The target is a bacterial DUF5615 domain-containing protein.

Target sequence: MTPVRFLFDEDCNARIVRGIRRRTSKFDLITIHESGLDSAKDFDVLAHAAMEGRVVVSHDVRTMTVYANFRLLAGLPMAGLLLIPQTYPVGQAIEDLLLIAEVSTAEEWQGRVIFLPL

Starting antibody Fv, with heavy chain (HC) and light chain (LC) each numbered sequentially: VH: EVQLVESGGGLVKPGGSLRLSCAASGFTLSDFATNWVRQAPGKGLEWVGRINIGDNDYPTDYAAPVKGRFTISRDDSKNTLYLQMNSLKSEDTAVYYCTTVRMDPEELYFETYWGQGTLVTVSS VL: QSVLTQPPSVSGAPGQRVTISCTGSSSKFFFWNLAYWYQQLPGTAPKLIIYGNSNRPSGVPDRFSASKSGPSASLAITGLQAEDEADYYCQSLKGGSDYQRVFGTGTKVTVL

Folding the sequences together gives this model.
């Protein structure tokens, strides 16, 4: 079973990424900036993430949901999408993400769209 | 203009075989995933399987009741999808639809298309 | 395999609101997440009317709306019209290497 890997969209609160990295080195994440995708459209972010086998983490509920559903219905690969409301407490997001990484696999995330709170 | 047409339905005895066709016009089938969905008379919809996009590699997936008995294939030169049904059972009696999602890659929306269906009756 | 349960029928007078529920089971970690809704008019193939829990494809009137909370999805039809008399199905979709679609049990909407 393959560990979950993540790609954090540019609109995600940077405190979430920093908080996770302070807690552990075992959480596999990369940001849009670190991937060299700063200018990519949301549509292209999902495509790239699918090629890399990474679940996208985003605050952009509207646009990402449309593109993810489009990919699923069209039969295009979609490695997973996790949507976190803009107002979601940072500490809770960190705890939820650490738990998700511990209890789930990349295979379970294929083609899934999950909203926080669970 | 854009059309999906199923054919090949009919009466077959249990244990028999039948091949359904789904011919597409107005778009290229291999550009989009296509699903088979069936509906027993007076019953609800049931997903049967799909064939995914790809030039020469056609990933397929099947519902548990038909896995190992049904095979989906595509002939790109005829723009036609097939459903090969083997070891047919009475519970396979249904209208069979093919359905696809077509999109313009320059637009941010999609359209779904369904054929009119073809009836398969499995009866002794 | 999950079952998506719908009421067998609902009815309403013209101009009224009706709702259709769709309830599925959940895994220990995940609920089923994305609901799709199809309308099937008598003698016709189904038509997608809702995707991704609440989104309408182009050409679907805004009197159709939908939402999802935990294990339950709901389709609402306001301003009920005679042409809304049809069967309605919810659907879940699981992508990836074990791709599956599951349709709900179906609901007949009757316009009185």
């Amino acid at each position: 079973m393959t560990p979950v890997r993540f790609l954090f969209d540019e609109d995600c609160n940077a405190r979430i990424v920093r908080g996770i990295r302070r807690r552990t080195s075992k959480f596999d994440l990369i940001t849009i900036h670190e991937s060299g995708l700063d200018s990519a459209k949301d549509f292209d972010v999902l495509a790239h993430a699918a090629m890399e086998g990474r679940v996208v983490v985003s605050h952009d509920v509207r646009t990402m949901t449309v593109y993810a559903n489009f990919r699923l219905l069209a039969g295009l690969p979609m490695a997973g999408l996790l949507l976190i409301p803009q107002t979601y407490p940072v500490g809770q997001a960190i705890e939820d993400l650490l738990l998700i990484a511990e209890v789930s696999t990349a295979e379970e995330w294929q083609g899934r769209v999950i909203f926080l709170p669970l | 203009e854009v059309q999906l047409v199923e054919s090949g339905g009919g009466l077959v005895k249990p244990g028999g075989s039948l091949r359904l066709s789904c011919a597409a016009s107005g778009f290229t089938l291999s550009d989009f995933a296509t699903n088979w969905v069936r509906q027993a008379p007076g019953k609800g919809l049931e997903w049967v399987g799909r064939i995914n996009i790809g030039d020469n590699d056609y990933p397929t997936d099947y519902a548990a009741p038909v896995k190992g008995r049904f095979t989906i294939s595509r002939d790109d030169s005829k723009n036609t999808l097939y459903l090969q049904m083997n070891s047919l059972k009475s519970e396979d009696t249904a209208v069979y639809y093919c359905t696809t999602v077509r999109m313009d890659p320059e637009e941010l929306y999609f359209e779904t298309y369904w054929g009119q269906g073809t009836l398969v009756t499995v009866s002794s | 395999q999950s079952v998506l349960t719908q009421p067998p029928s609902v009815s309403g007078a013209p101009g009224q609101r009706v709702t259709i529920s769709c309830t599925g089971s959940s895994s220990k970690f995940f609920f089923w997440n994305l609901a799709y809704w199809y309308q099937q008019l008598p003698g016709t193939a189904p038509k997608l009317i809702i995707y991704g829990n609440s989104n309408r494809p182009s050409g679907v009137p805004d009197r159709f709306s939908a939402s999802k909370s935990g294990p339950s999805a709901s389709l609402a039809i306001t301003g009920l019209q005679a042409e809304d008399e049809a069967d309605y199905y919810c659907q879940s979709l699981k992508g990836g290497s074990d791709y599956q679609r599951v349709f709900g049990t179906g609901t007949k909407v009757t316009v009185l």

All structures and binding effects described here are inferred by computation rather than observed.

## HC 52 and LC 52

What happens if HC Asn52 goes to Met and LC Gly52 to Arg? The variant is a much poorer predicted binder than the start. Asn52 hydrogen-bonds to the backbone of target Gly75, and the Gly52 backbone to target Asn69. The variant cannot be placed reliably, perhaps because Met loses a bond or Arg crowds the target helix.

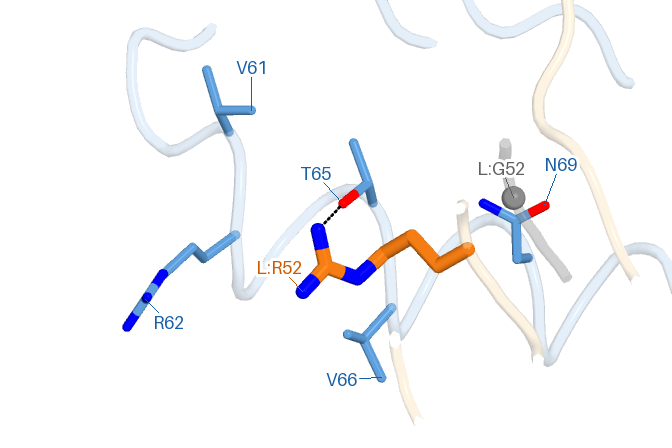
LC Gly52 to Arg near target Val66 and Asn69, with the old side chain gray, the new orange and target residues blue. The close-ups each come from a single predicted structure, whose polar contacts are dashed; the text counts only contacts that most of the models share.

## LC 29 and 36

How about LC Phe29 to Leu with LC Tyr36 to Gly? Predicted binding is far poorer. Phe29 has no lasting target contact, whereas Tyr36 hydrogen-bonds to target Asn69 and rests against Leu73. Gly can do neither, which may be why no dependable pose emerges.

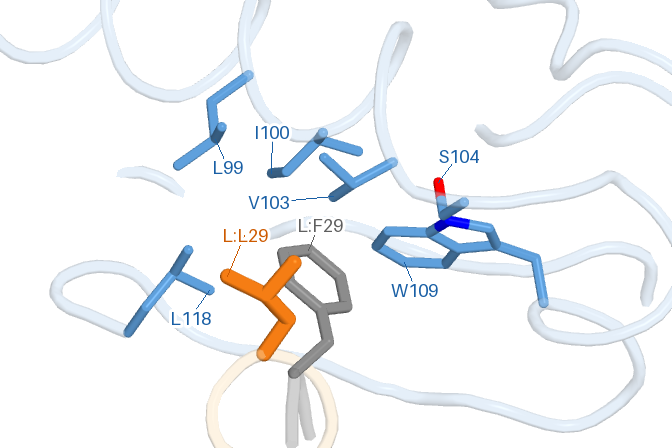
LC Phe29 to Leu, with target Val103 and Trp109.

## HC 110 and LC 99

Where do HC Phe110 to Ala and LC Tyr99 to His lead? To a poorer predicted binder. In CDR-H3, Phe110 covers target Phe70 and Leu73, while little Ala reaches only Phe70. LC 99 goes from grazing target Leu72 to grazing Gln110. The binder shifts, and new contacts elsewhere apparently fail to compensate.

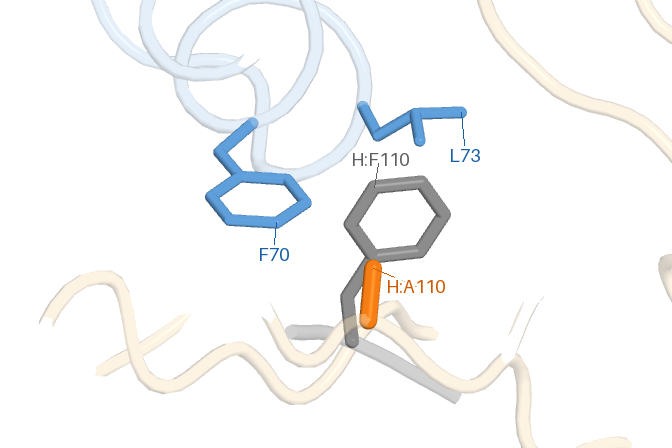
HC Phe110 to Ala, with target Phe70 and Leu73.

## HC 106 and LC 34

What do HC Glu106 to Asp and LC Leu34 to Asp do? They give a better predicted binder, which becomes the working design. Asp106 brushes the oppositely charged target Lys41, where Glu had no steady partner. Asp34 trades Leu's packing on target Val113 for light touches there and at Asn69. LC Trp32 and Asn33 gain hydrogen bonds to target Arg112, so the benefit may be indirect.

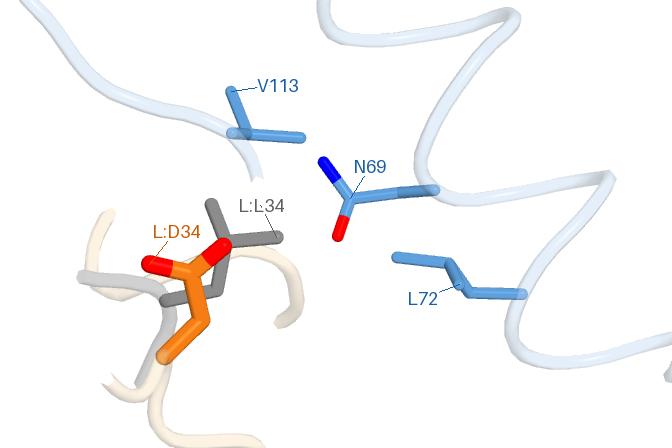
LC Leu34 to Asp, with target Asn69 and Val113.

## HC 56 and 101

Suppose HC Asn56 goes to Asp and HC Val101 to Tyr? This is a much poorer predicted binder than the working design. Neither residue at 56 holds the target. Val101 sits against target Phe70 and Leu73, but Tyr keeps only Leu73, and other binder contacts with target Leu73, Ala74 and Gly75 vanish. The ring may be too bulky here.

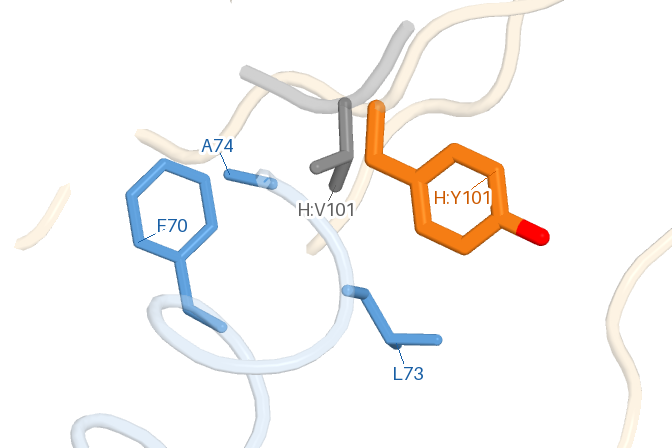
HC Val101 to Tyr, with target Phe70, Leu73 and Ala74.

## LC 32

What does LC Trp32 to Tyr do alone? It makes a poorer predicted binder. The backbone of Trp32, in CDR-L1, hydrogen-bonds to target Arg112, which Tyr merely skims. The smaller ring may seat this loop differently.

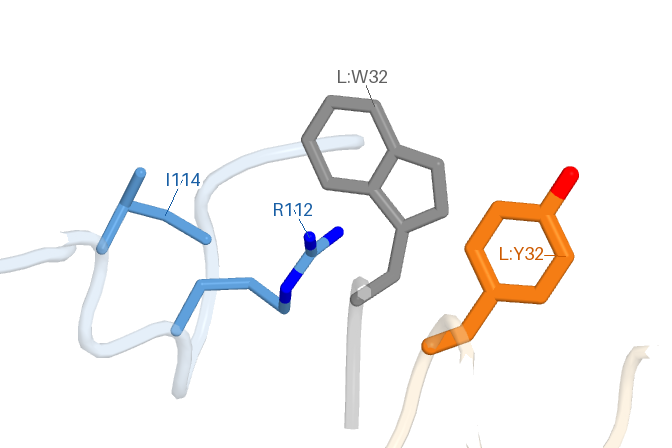
LC Trp32 to Tyr, with target Arg112 and Ile114.

## LC 99

And LC Tyr99 to Asn? The result is a better predicted binder, and the change is carried forward. Tyr99 lies against target Gly75, while Asn makes no regular contact. However, LC Arg101 gains a hydrogen bond to the backbone of target Leu72, and LC Trp32 settles on target Trp109. Removing the ring may let the light chain fit more closely.

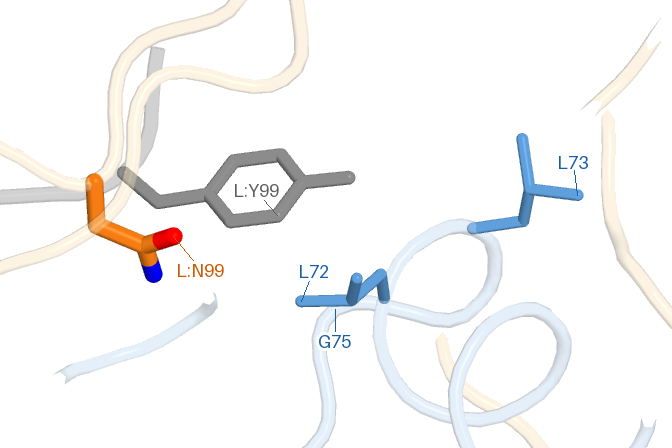
LC Tyr99 to Asn, with target Leu72, Leu73 and Gly75.

## HC 103 and LC 32

How does HC Met103 to Val fare alongside LC Trp32 to Tyr? The pair yields a far poorer predicted binder. Flexible Met103 spans target Phe43, Tyr67 and Phe70, and shorter Val misses Tyr67. Tyr32 loses Trp's contacts with target Glu108 and Trp109 and the backbone bond to Arg112. New hydrogen bonds elsewhere seem not to make up for this.

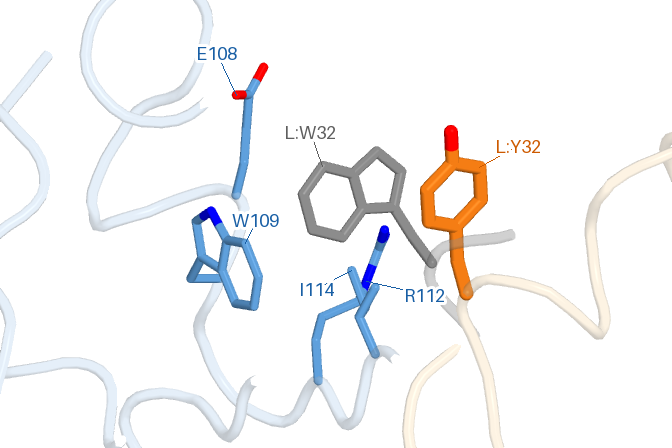
LC Trp32 to Tyr, with target Glu108, Trp109, Arg112 and Ile114.

## HC 101 and 110

What if HC Val101 to Tyr accompanies HC Phe110 to Leu? The variant is a much poorer predicted binder. Tyr101 loses target Ala74. Phe110 by now covers target Val66, Asn69, Phe70 and Leu73, of which Leu retains only Phe70. Being hydrophobic appears insufficient without the matching shape.

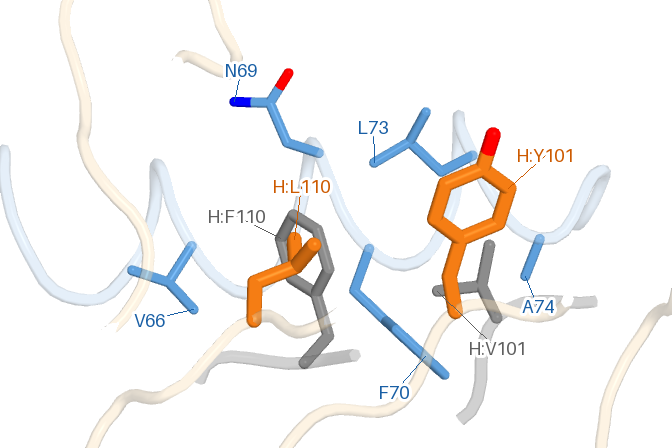
HC Val101 to Tyr and Phe110 to Leu, with target Val66, Phe70, Leu73 and Ala74.

## HC 108 and 110

What comes of HC Leu108 to Pro with HC Phe110 to Leu? A far poorer predicted binder. Pro keeps Leu108's contacts with target Thr63, Val66 and Tyr67, though it may constrain the loop. Leu110 falls short of target Leu73, and LC Asn33 loses its bond to target Arg112.

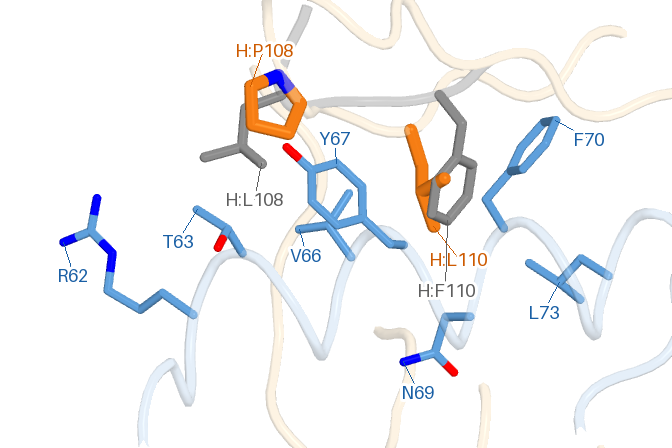
HC Leu108 to Pro and Phe110 to Leu, with target Thr63, Val66, Tyr67 and Leu73.

## LC 51 and 93

How do LC Tyr51 to Lys and LC Leu93 to Asp turn out? They make a much poorer predicted binder. Framework Tyr51 leans on target Asn69, and Leu93 on target Leu72 and Leu73. No reliable pose remains, plausibly because burying charges here costs them their surrounding water.

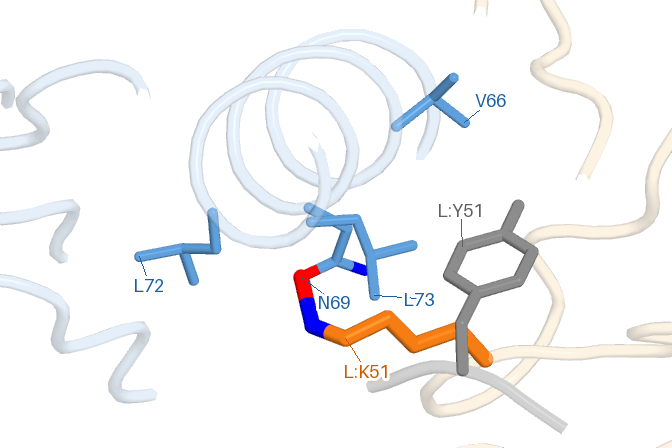
LC Tyr51 to Lys, with target Val66, Asn69 and Leu73.

## HC 103 and LC 31

What about HC Met103 to Glu with LC Phe31 to Ile? Predicted binding is much poorer. Of Met's three aromatic target partners, Glu keeps only Phe70, suggesting that a charge suits this patch badly. Ile31 loses Phe's faint touch on target Ile114, and the salt bridge from HC Asp106 to target Lys41 also disappears.

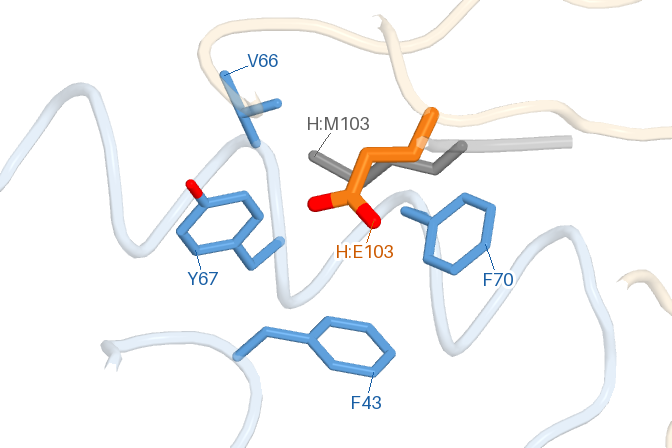
HC Met103 to Glu, with target Phe43, Tyr67 and Phe70.

## HC 52 and 110

What follows from HC Asn52 to Gly and HC Phe110 to Trp? The variant is a far poorer predicted binder. Gly gives up Asn's slight contact with target Ala74 and Gly75. Trp holds target Phe70 and Leu73 but loses Val66 and Asn69, so a larger ring need not cover more.

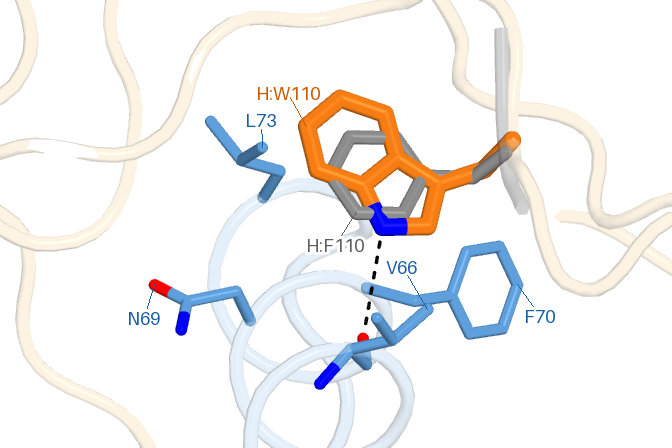
HC Phe110 to Trp, with target Val66, Asn69, Phe70 and Leu73.

## LC 32 and 33

What happens when LC Trp32 to Tyr comes with LC Asn33 to Gln? This is a better predicted binder, and both changes join the working design. Tyr32 keeps the packing and backbone bond at target Arg112 but drops Glu108, Trp109 and Ile114. Gln33 loses Asn's bond to Arg112. These contacts do not explain the gain. Since Tyr32 alone was poorer in an earlier design, its effect seems to depend on context.

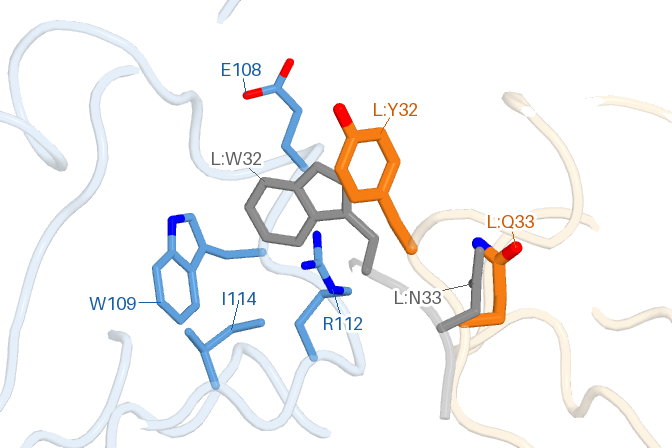
LC Trp32 to Tyr and Asn33 to Gln, with target Trp109, Arg112 and Ile114.

## HC 53

What does HC Ile53 to Pro do in CDR-H2? It produces a poorer predicted binder. Both residues contact target Leu76, but LC Leu93 loses target Leu73 and LC Arg101 its bond to target Leu72. Rigid proline may tilt the binder enough to loosen the other chain.

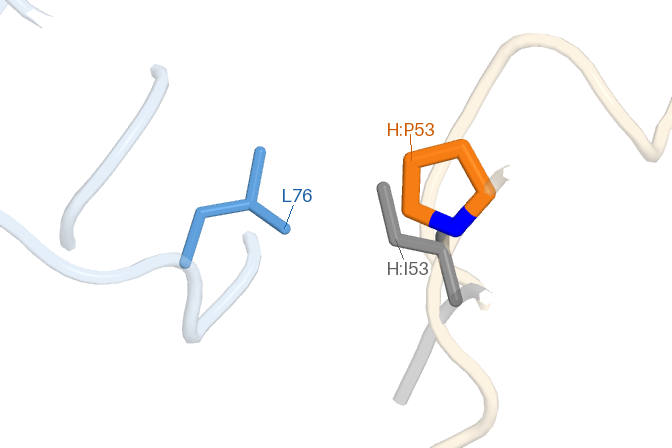
HC Ile53 to Pro, with target Leu76.

## HC 108 and 110 again

How does HC Leu108 to Pro fare with HC Phe110 to Ile? Together they give a much poorer predicted binder. Both positions keep all their target partners, from Thr63 to Leu73, so the contacts leave this unexplained. Loop strain or the missing flat ring could be responsible.

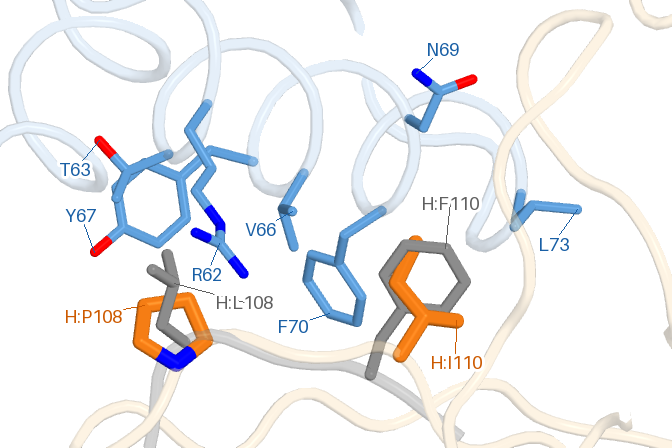
HC Leu108 to Pro and Phe110 to Ile, with target Val66, Tyr67, Phe70 and Leu73.

## HC 105 and 110

Where do HC Pro105 to Gly and HC Phe110 to Leu take the design? To a far poorer predicted binder. Pro105 rests on target Phe43, whereas Gly only grazes Tyr67 and may slacken the loop. Leu110 keeps Phe's partners, though perhaps with a looser fit.

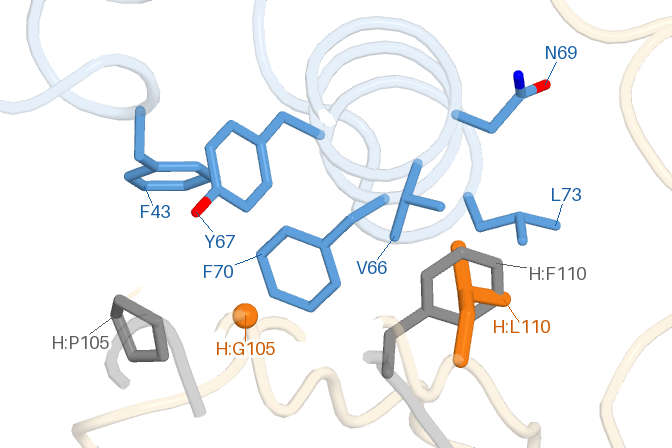
HC Pro105 to Gly and Phe110 to Leu, with target Phe43, Tyr67 and Phe70.

## What the predictions favor

The best design carries HC Glu106 to Asp and LC Trp32 to Tyr, Asn33 to Gln, Leu34 to Asp and Tyr99 to Asn. It is a far better predicted binder than the start, with a confidently modelled interface.

Its sequence: VH: EVQLVESGGGLVKPGGSLRLSCAASGFTLSDFATNWVRQAPGKGLEWVGRINIGDNDYPTDYAAPVKGRFTISRDDSKNTLYLQMNSLKSEDTAVYYCTTVRMDPDELYFETYWGQGTLVTVSS VL: QSVLTQPPSVSGAPGQRVTISCTGSSSKFFFYQDAYWYQQLPGTAPKLIIYGNSNRPSGVPDRFSASKSGPSASLAITGLQAEDEADYYCQSLKGGSDNQRVFGTGTKVTVL

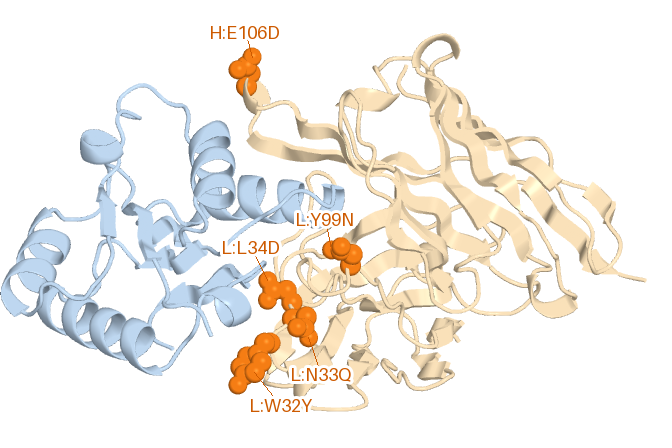
The whole final complex, target pale blue and binder pale orange, with side chains that differ from the start as orange spheres.

The predictions favor closely fitted nonpolar side chains against the target's helical face from Thr63 to Ala74, together with Phe43. The heavy chain supplies compact Val101, long Met103, Pro105, Leu108 and aromatic Phe110. Every variant replacing Phe110 is a poorer predicted binder, although each includes a second change.

On the light chain, they favor Tyr36, Tyr51 and tiny Gly52 around target Asn69, hydrophobic Leu93 against target Leu72 and Leu73, and Arg101 bonding to the backbone of those leucines. The gains come at the edges, with smaller Asn at LC 99 and, as pairs, HC Asp106 with LC Asp34 and LC Tyr32 with Gln33, beside target Arg112.

The predictions argue against proline at HC 53 and, less certainly because the changes come in pairs, against charges at HC 103 or LC 51 and 93, bulk at HC 101 or LC 52, stripping the side chain from LC 36, and adding or removing prolines in CDR-H3.